# Designing a minibinder against a cyanobacterial putative endonuclease

The target is a putative restriction endonuclease domain-containing protein from Cyanophyceae.

Target sequence: MIALSDHSYMTPADYLAWEVQQETRHEYLQGEVYAMAGGTLAHNDITINLISLLKAHLKGTSCKVRASDAQVCIGDRSCYFYPDVVVSCNPQDNRARRFIEFPCVIIEVLSPTTEHYDRGQKFHHYRRLETLRDYLLVSSDRLNVELFHLSDGQKWEFTPYEPDDRVQLASLDFECSIAQIYEDIIFPDPTPTPSIWESSVNAHQDSQSNS

Starting binder sequence: MKKREYEELEDIALEFLLEIGKKAKGKKFYIYFYDDDDDGDDSFIIFEFVDKDGNTHKYRFDFYFDR

Folding the sequences together gives this model.
């Protein structure tokens, strides 16, 4: 996430009018806008797996799953985010044309550069959504799935899944395996290290392969 | 400390607490978020887990801006 206007305040109304004219997406937080970086193919393909699983499960229900071009509006328009996957079962959101206000599930597909923010301060803002029940974090650079489940008001249960576990999104009566989330995924290369470090290690480390 | 720097420290503290909870040998654990909606400085996290022997461990972490 890259700040574009760290010295200029933009009202929510000005943001919405400005954002529809942009070639790339920007998230909005309390007067500031942040450009969204593009994802890897693994990030995209994991997102497709999740949407496919949820779309099949939600068929015939009042719930709708949406992809990363759907905005979520938080805190009386103080924040606008683009989660990778969002589910709402609320009739007002089903009739909405611009943004979602009452999601029950949000899923973020993590990259190394966004992981801390998505787990920390972004989740802080998502907790302001009174309807949110499940916040799922899915890593795109390694097999890692974590769930924050709202069990009692402000009490969030954290579950770090093992590879053989099944993910449950109780708010949707939905279940899938970790393997289904990562079906046909090729993880991207590790985040580059400084060239000097990489050069000094390559002769000894690059021959280490999966056994 | 600037507001952004304080928020980054909160994120680091949360990840540290999650690493501690993972030491509970796969037991689920709970994090209570008491978020201040009014821009106040009294936000805190209560971190609670049950170890493999059934004992409850509870920690409170307060986040505030100290000039």

All structures here were computed rather than measured, so every effect on binding is a prediction.

## The loop before the binder's first strand

The first design changed Lys28 to Glu and was predicted to leave the binder less able to bind. Lys28 had formed a salt bridge with the target's Glu157, and the variant could not be placed reliably on the target. Bringing two negative charges together was the likely problem, and Lys28 stayed.

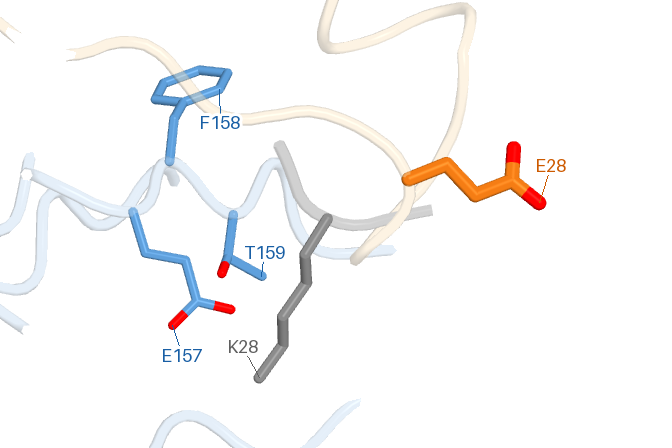
Lys28 to Glu, laid onto the earlier pose near target Glu157, Phe158 and Thr159, with the old side chain gray, the new one orange and target residues blue. Here and below, any dashes link polar atoms that lie close in one sampled model; the description keeps to bonds found in a majority of the models.

With Phe29 changed to Ile, the binder was expected to outbind the starting design by a wide margin. Both residues lay against the target's Phe158 and shared backbone hydrogen bonding with it. The differences arose nearby: binder Leu17 gained contact with target Phe148 and Phe158, and binder Ile31 with Phe148, while binder Glu15 and Lys22 lost salt bridges and Leu18 left Phe148. The smaller side chain may have let the binder settle better over this aromatic patch. This became the best design so far.

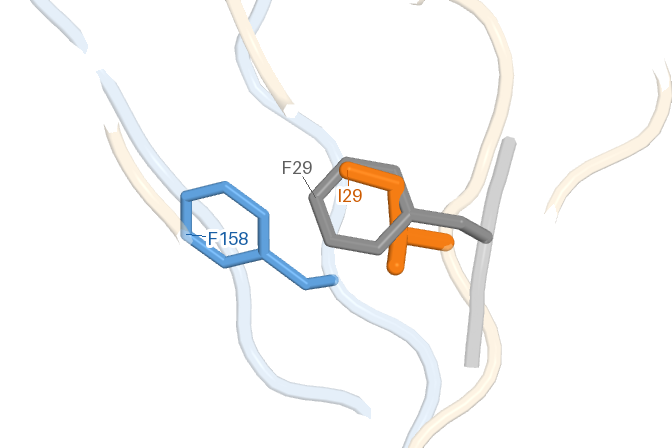
Phe29 to Ile beside target Phe158.

With Arg4 to Lys and Ile29 to Leu applied together, predicted binding was greatly reduced. Position 4, in the binder's helix, only grazed the target before and after. Leu29 touched the target's Phe158 and Pro160 but lacked the backbone hydrogen bonding, and the binder shifted. Neither substitution was kept.

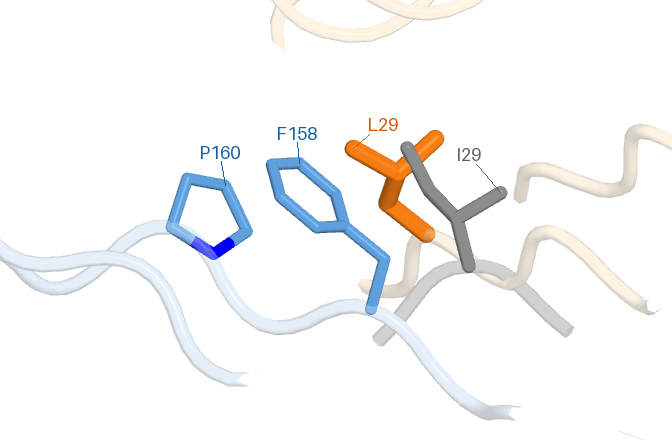
Ile29 to Leu near target Phe158 and Pro160.

For Ile29 to Leu alone, computed affinity was also far lower than for the best design so far. The backbone link to target Phe158 survived, but the binder again moved, pulling its Leu17 off target Phe148 and Phe158 and its Ile31 off Trp156. Isoleucine branches next to the backbone and favors an extended chain, which may explain why it outperformed both leucine and phenylalanine. Ile29 stayed.

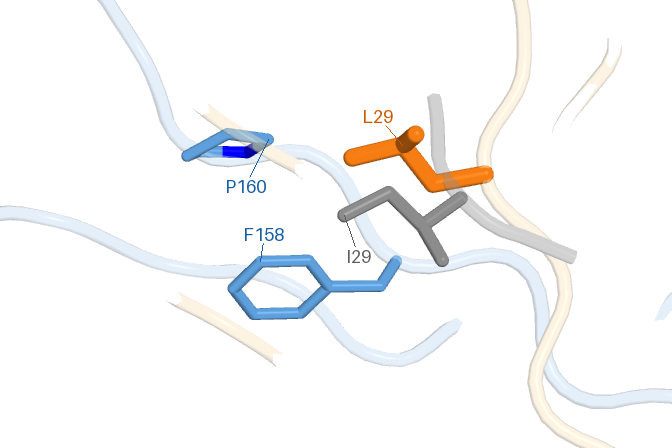
Ile29 to Leu on its own, beside target Phe158 and Pro160.

## The first strand and the helix

Taken alone, Tyr32 to Arg was predicted to bind about as tightly as the best design so far. This strand tyrosine had only brushed the target's Lys155, and arginine found no lasting partner. There was apparently little to lose, and Tyr32 was retained.

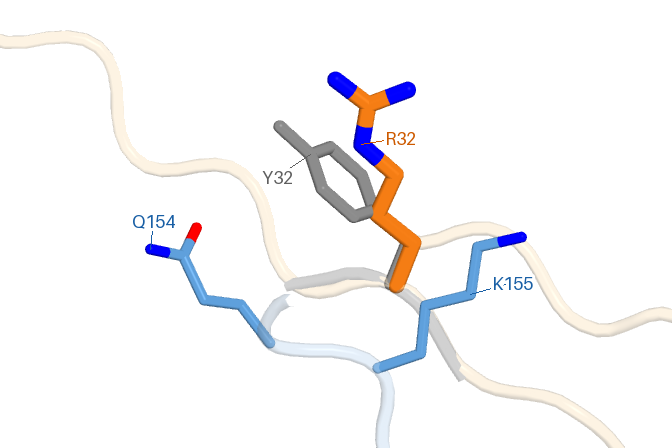
Tyr32 to Arg near target Gln154 and Lys155.

Leu17 to Gln with Asp35 to Ser was predicted to leave the binder far less able to bind. In the helix, Leu17 had touched target Phe148 and Phe158, whereas Gln17 reached only Phe148. Ser35, in a loop, lost aspartate's faint contact with target His124, and the binder shifted. A polar amide plausibly suited the aromatic patch poorly, but the substitutions were not separated, and both were dropped.

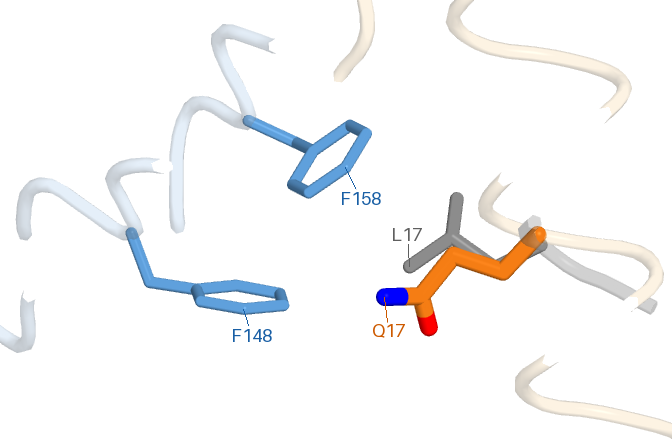
Leu17 to Gln beside target Phe148 and Phe158.

Carrying Glu10 to Pro and Tyr32 to Lys, the binder was expected to underperform the best design so far. Glu10 had hydrogen-bonded to the target's His124 and formed a salt bridge with Arg127. Neither new residue held a contact, and the binder moved. Proline was the likelier cause, since it removed those interactions and tends to disrupt helices, although it was never tested alone. The pair was discarded.

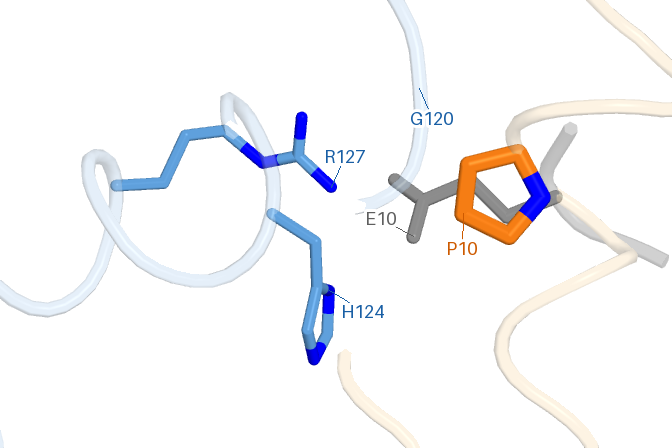
Glu10 to Pro near target Gly120, His124 and Arg127.

With Glu15 to Arg applied, predicted binding was maintained. Arginine still rested against the target's His116 but lost glutamate's hydrogen bond to it, suggesting that this helix position did not depend on a negative charge. Glu15 remained.

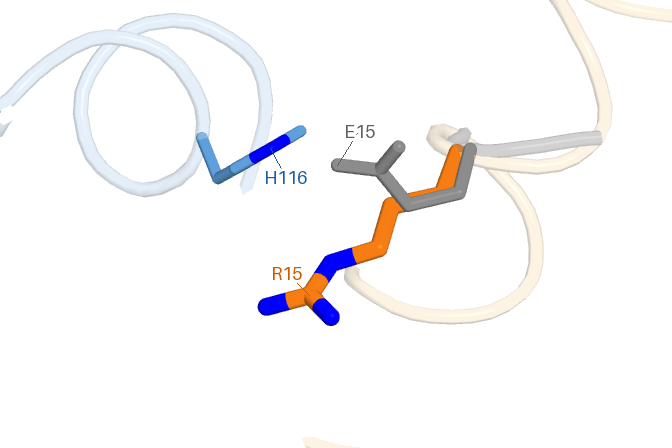
Glu15 to Arg beside target His116.

## The margins of the interface

For Thr56 to Leu, computed affinity was similar to that of the best design so far. Neither residue, on the binder's third strand, made a sustained contact with the target, so the added hydrophobic surface had no partner there. It was not kept.

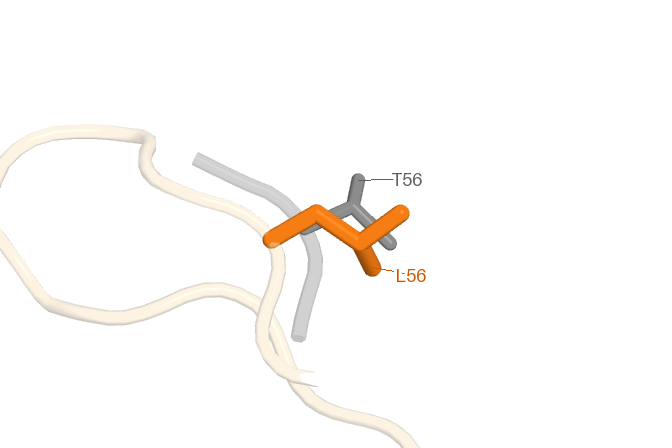
Thr56 to Leu, with no target residue close enough to show.

By itself, Asp35 to Met was predicted to bind about as tightly as the best design so far. Both side chains merely skimmed the target's His124, although the binder shifted. The charge on this loop seemed dispensable, but with no gain, Asp35 stayed.

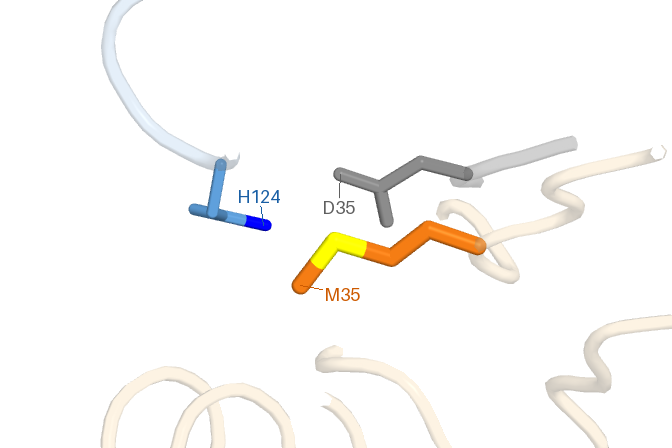
Asp35 to Met near target His124.

Arg4 to Asn was predicted to leave the binder just as able to bind. Arginine's salt bridge to the target's Glu32 in the starting design had already faded to a glancing contact, so asparagine probably gave up little by losing it. Arg4 was retained.

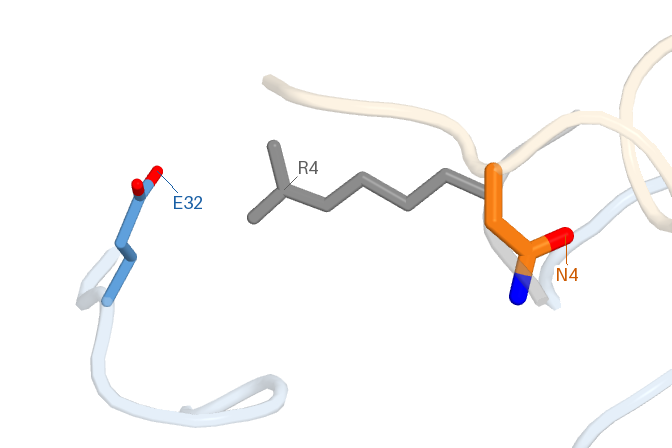
Arg4 to Asn near target Glu32.

## The hydrophobic side chains facing the target

With Phe33 changed to Leu, the binder was expected to track the best design so far closely. The strand phenylalanine had nestled against target Phe123, Arg127 and Trp156, and leucine held none of these contacts. Meanwhile, binder Lys25 reached target Pro160 and Glu162, and binder Gly26 gained backbone hydrogen bonding with Pro160. Those gains may have offset the loss. Phe33 stayed.

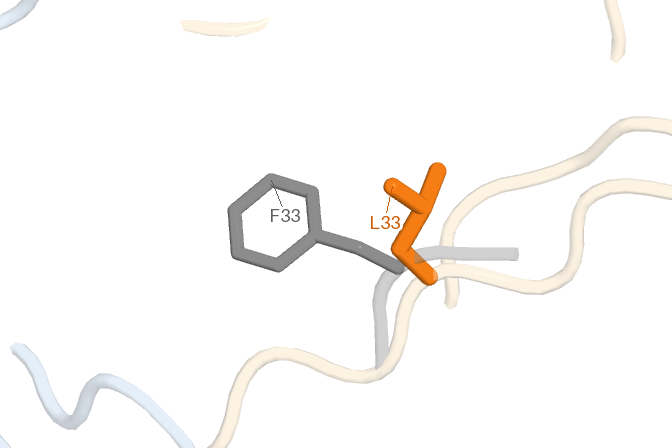
Phe33 to Leu, with the old binder laid onto the new pose and no target residue close enough to show.

With Leu17 to Tyr and Leu18 to Phe applied, modeled binding fell steeply. Tyr17 kept target Phe148 and reached Arg119 but lost Phe158, while Phe18 lost leucine's contact with Arg119. The binder shifted, perhaps because adjacent rings crowded this face of its helix. Neither substitution could be singled out, and both were dropped.

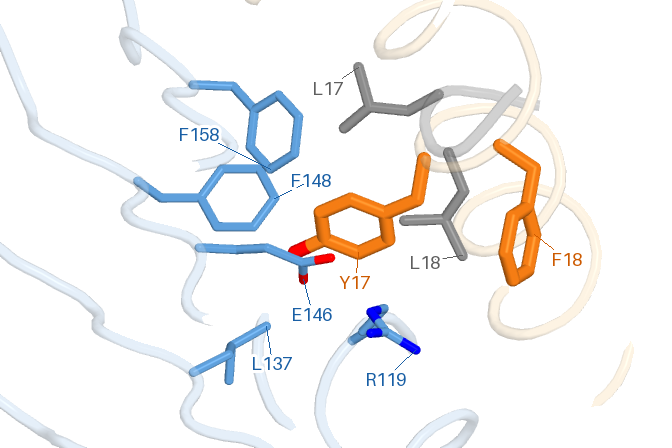
Leu17 to Tyr and Leu18 to Phe near target Arg119, Leu137, Glu146, Phe148 and Phe158.

For Asp11 to Ser with Leu18 to Trp, computed affinity was similar to that of the best design so far. Ser11 still touched the target's Gly120 but lost the hydrogen bond to the Gln121 backbone. Trp18 kept target Arg119 and extended to Arg142, Asn144 and Glu146. A gain may have balanced a loss, and a large ring at position 18 was evidently tolerable in this pairing. Neither was carried forward.

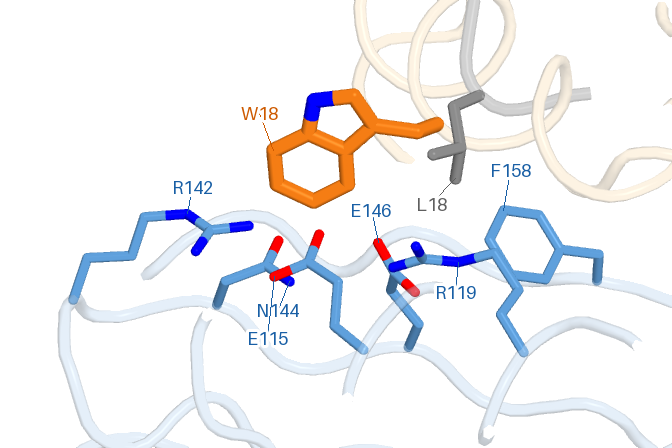
Leu18 to Trp among target Glu115, Arg119, Arg142, Asn144, Glu146 and Phe158.

## Along the binder's helix

Taken together, Glu7 to Ile and Glu15 to His were predicted to bind more tightly than the best design so far. Ile7 gave up hydrogen bonds to target Gln121 and His125 and instead lay against Gln121 and His124. His15 hydrogen-bonded to the backbone of target His116 and touched both that residue and Arg119. Binder Lys22 regained its salt bridge to target Glu146, while binder Leu17 left the aromatic patch and Lys28 lost its salt bridge.

Closer packing with less charge to strip of water could explain the gain, though neither substitution could claim it alone. Both entered the best design so far.

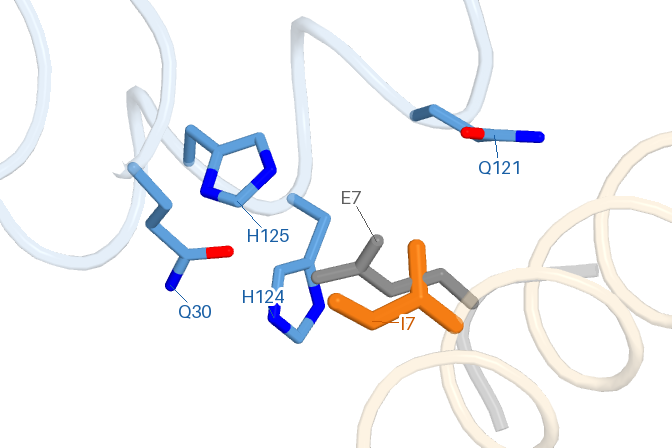
Glu7 to Ile near target Gln30, Gln121, His124 and His125.

Leu18 to Ile was predicted to leave the binder better able to bind. Leu18 by then touched target Arg119, Phe148 and Phe158, and isoleucine touched the same residues, while binder Asp11 gained contact with target Gly120. A subtly better fit is possible, but the contacts did not clearly explain the improvement. Ile18 was kept.

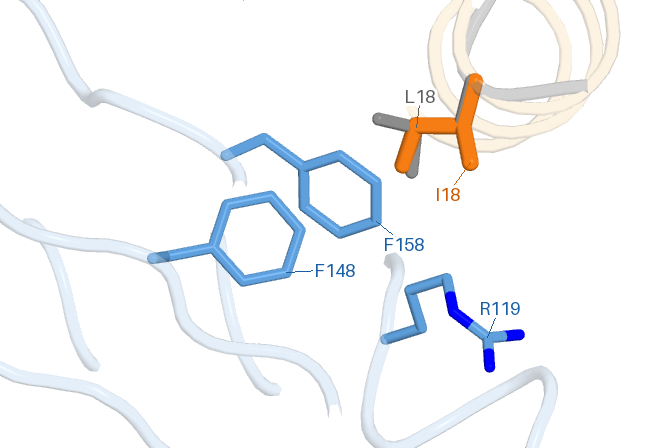
Leu18 to Ile against target Arg119, Phe148 and Phe158.

## The complete interface

The best design overall combined Glu7 to Ile, Glu15 to His, Leu18 to Ile and Phe29 to Ile. It was predicted to bind far better than the starting design, with a confidently modeled interface.

Final binder sequence: MKKREYIELEDIALHFLIEIGKKAKGKKIYIYFYDDDDDGDDSFIIFEFVDKDGNTHKYRFDFYFDR

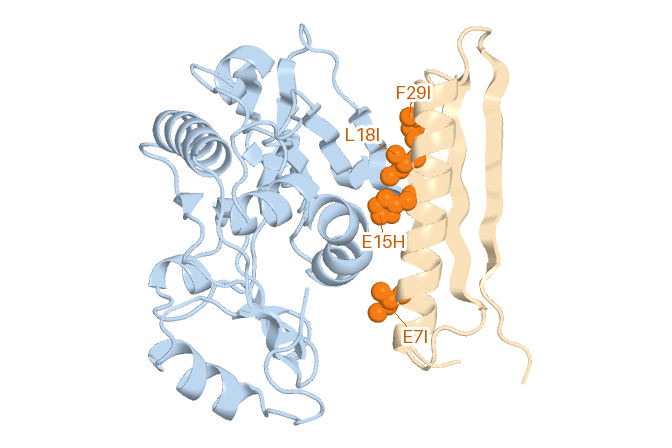
The final complex, with the target pale blue, the binder pale orange and side chains that differ from the start shown as orange spheres.

## What this target wants from a binder

The predictions favor a binder that pairs its backbone with the target's strand at Trp156 and Phe158, through binder positions 31 and 29, and covers Phe148 and Phe158 with compact hydrophobic side chains. Isoleucine was preferred at both 29 and 18, and binder Lys22 bordered this patch with a salt bridge to target Glu146.

Against the target's helical stretch from His116 to Arg127, they favor binder Ile7 and His15 as a pair, with Glu10 and Asp11 supplying polar contacts. Binder Phe33 covered target Phe123 and Trp156, although leucine was tolerated. Binder positions 4, 32, 35 and 56 each accepted a single substitution with little predicted effect.

The predictions argue most directly against leucine or phenylalanine at binder position 29 and glutamate at 28, opposite target Glu157. On the weaker evidence of paired substitutions, they also disfavor proline at binder position 10 and replacing Leu17 with glutamine or tyrosine.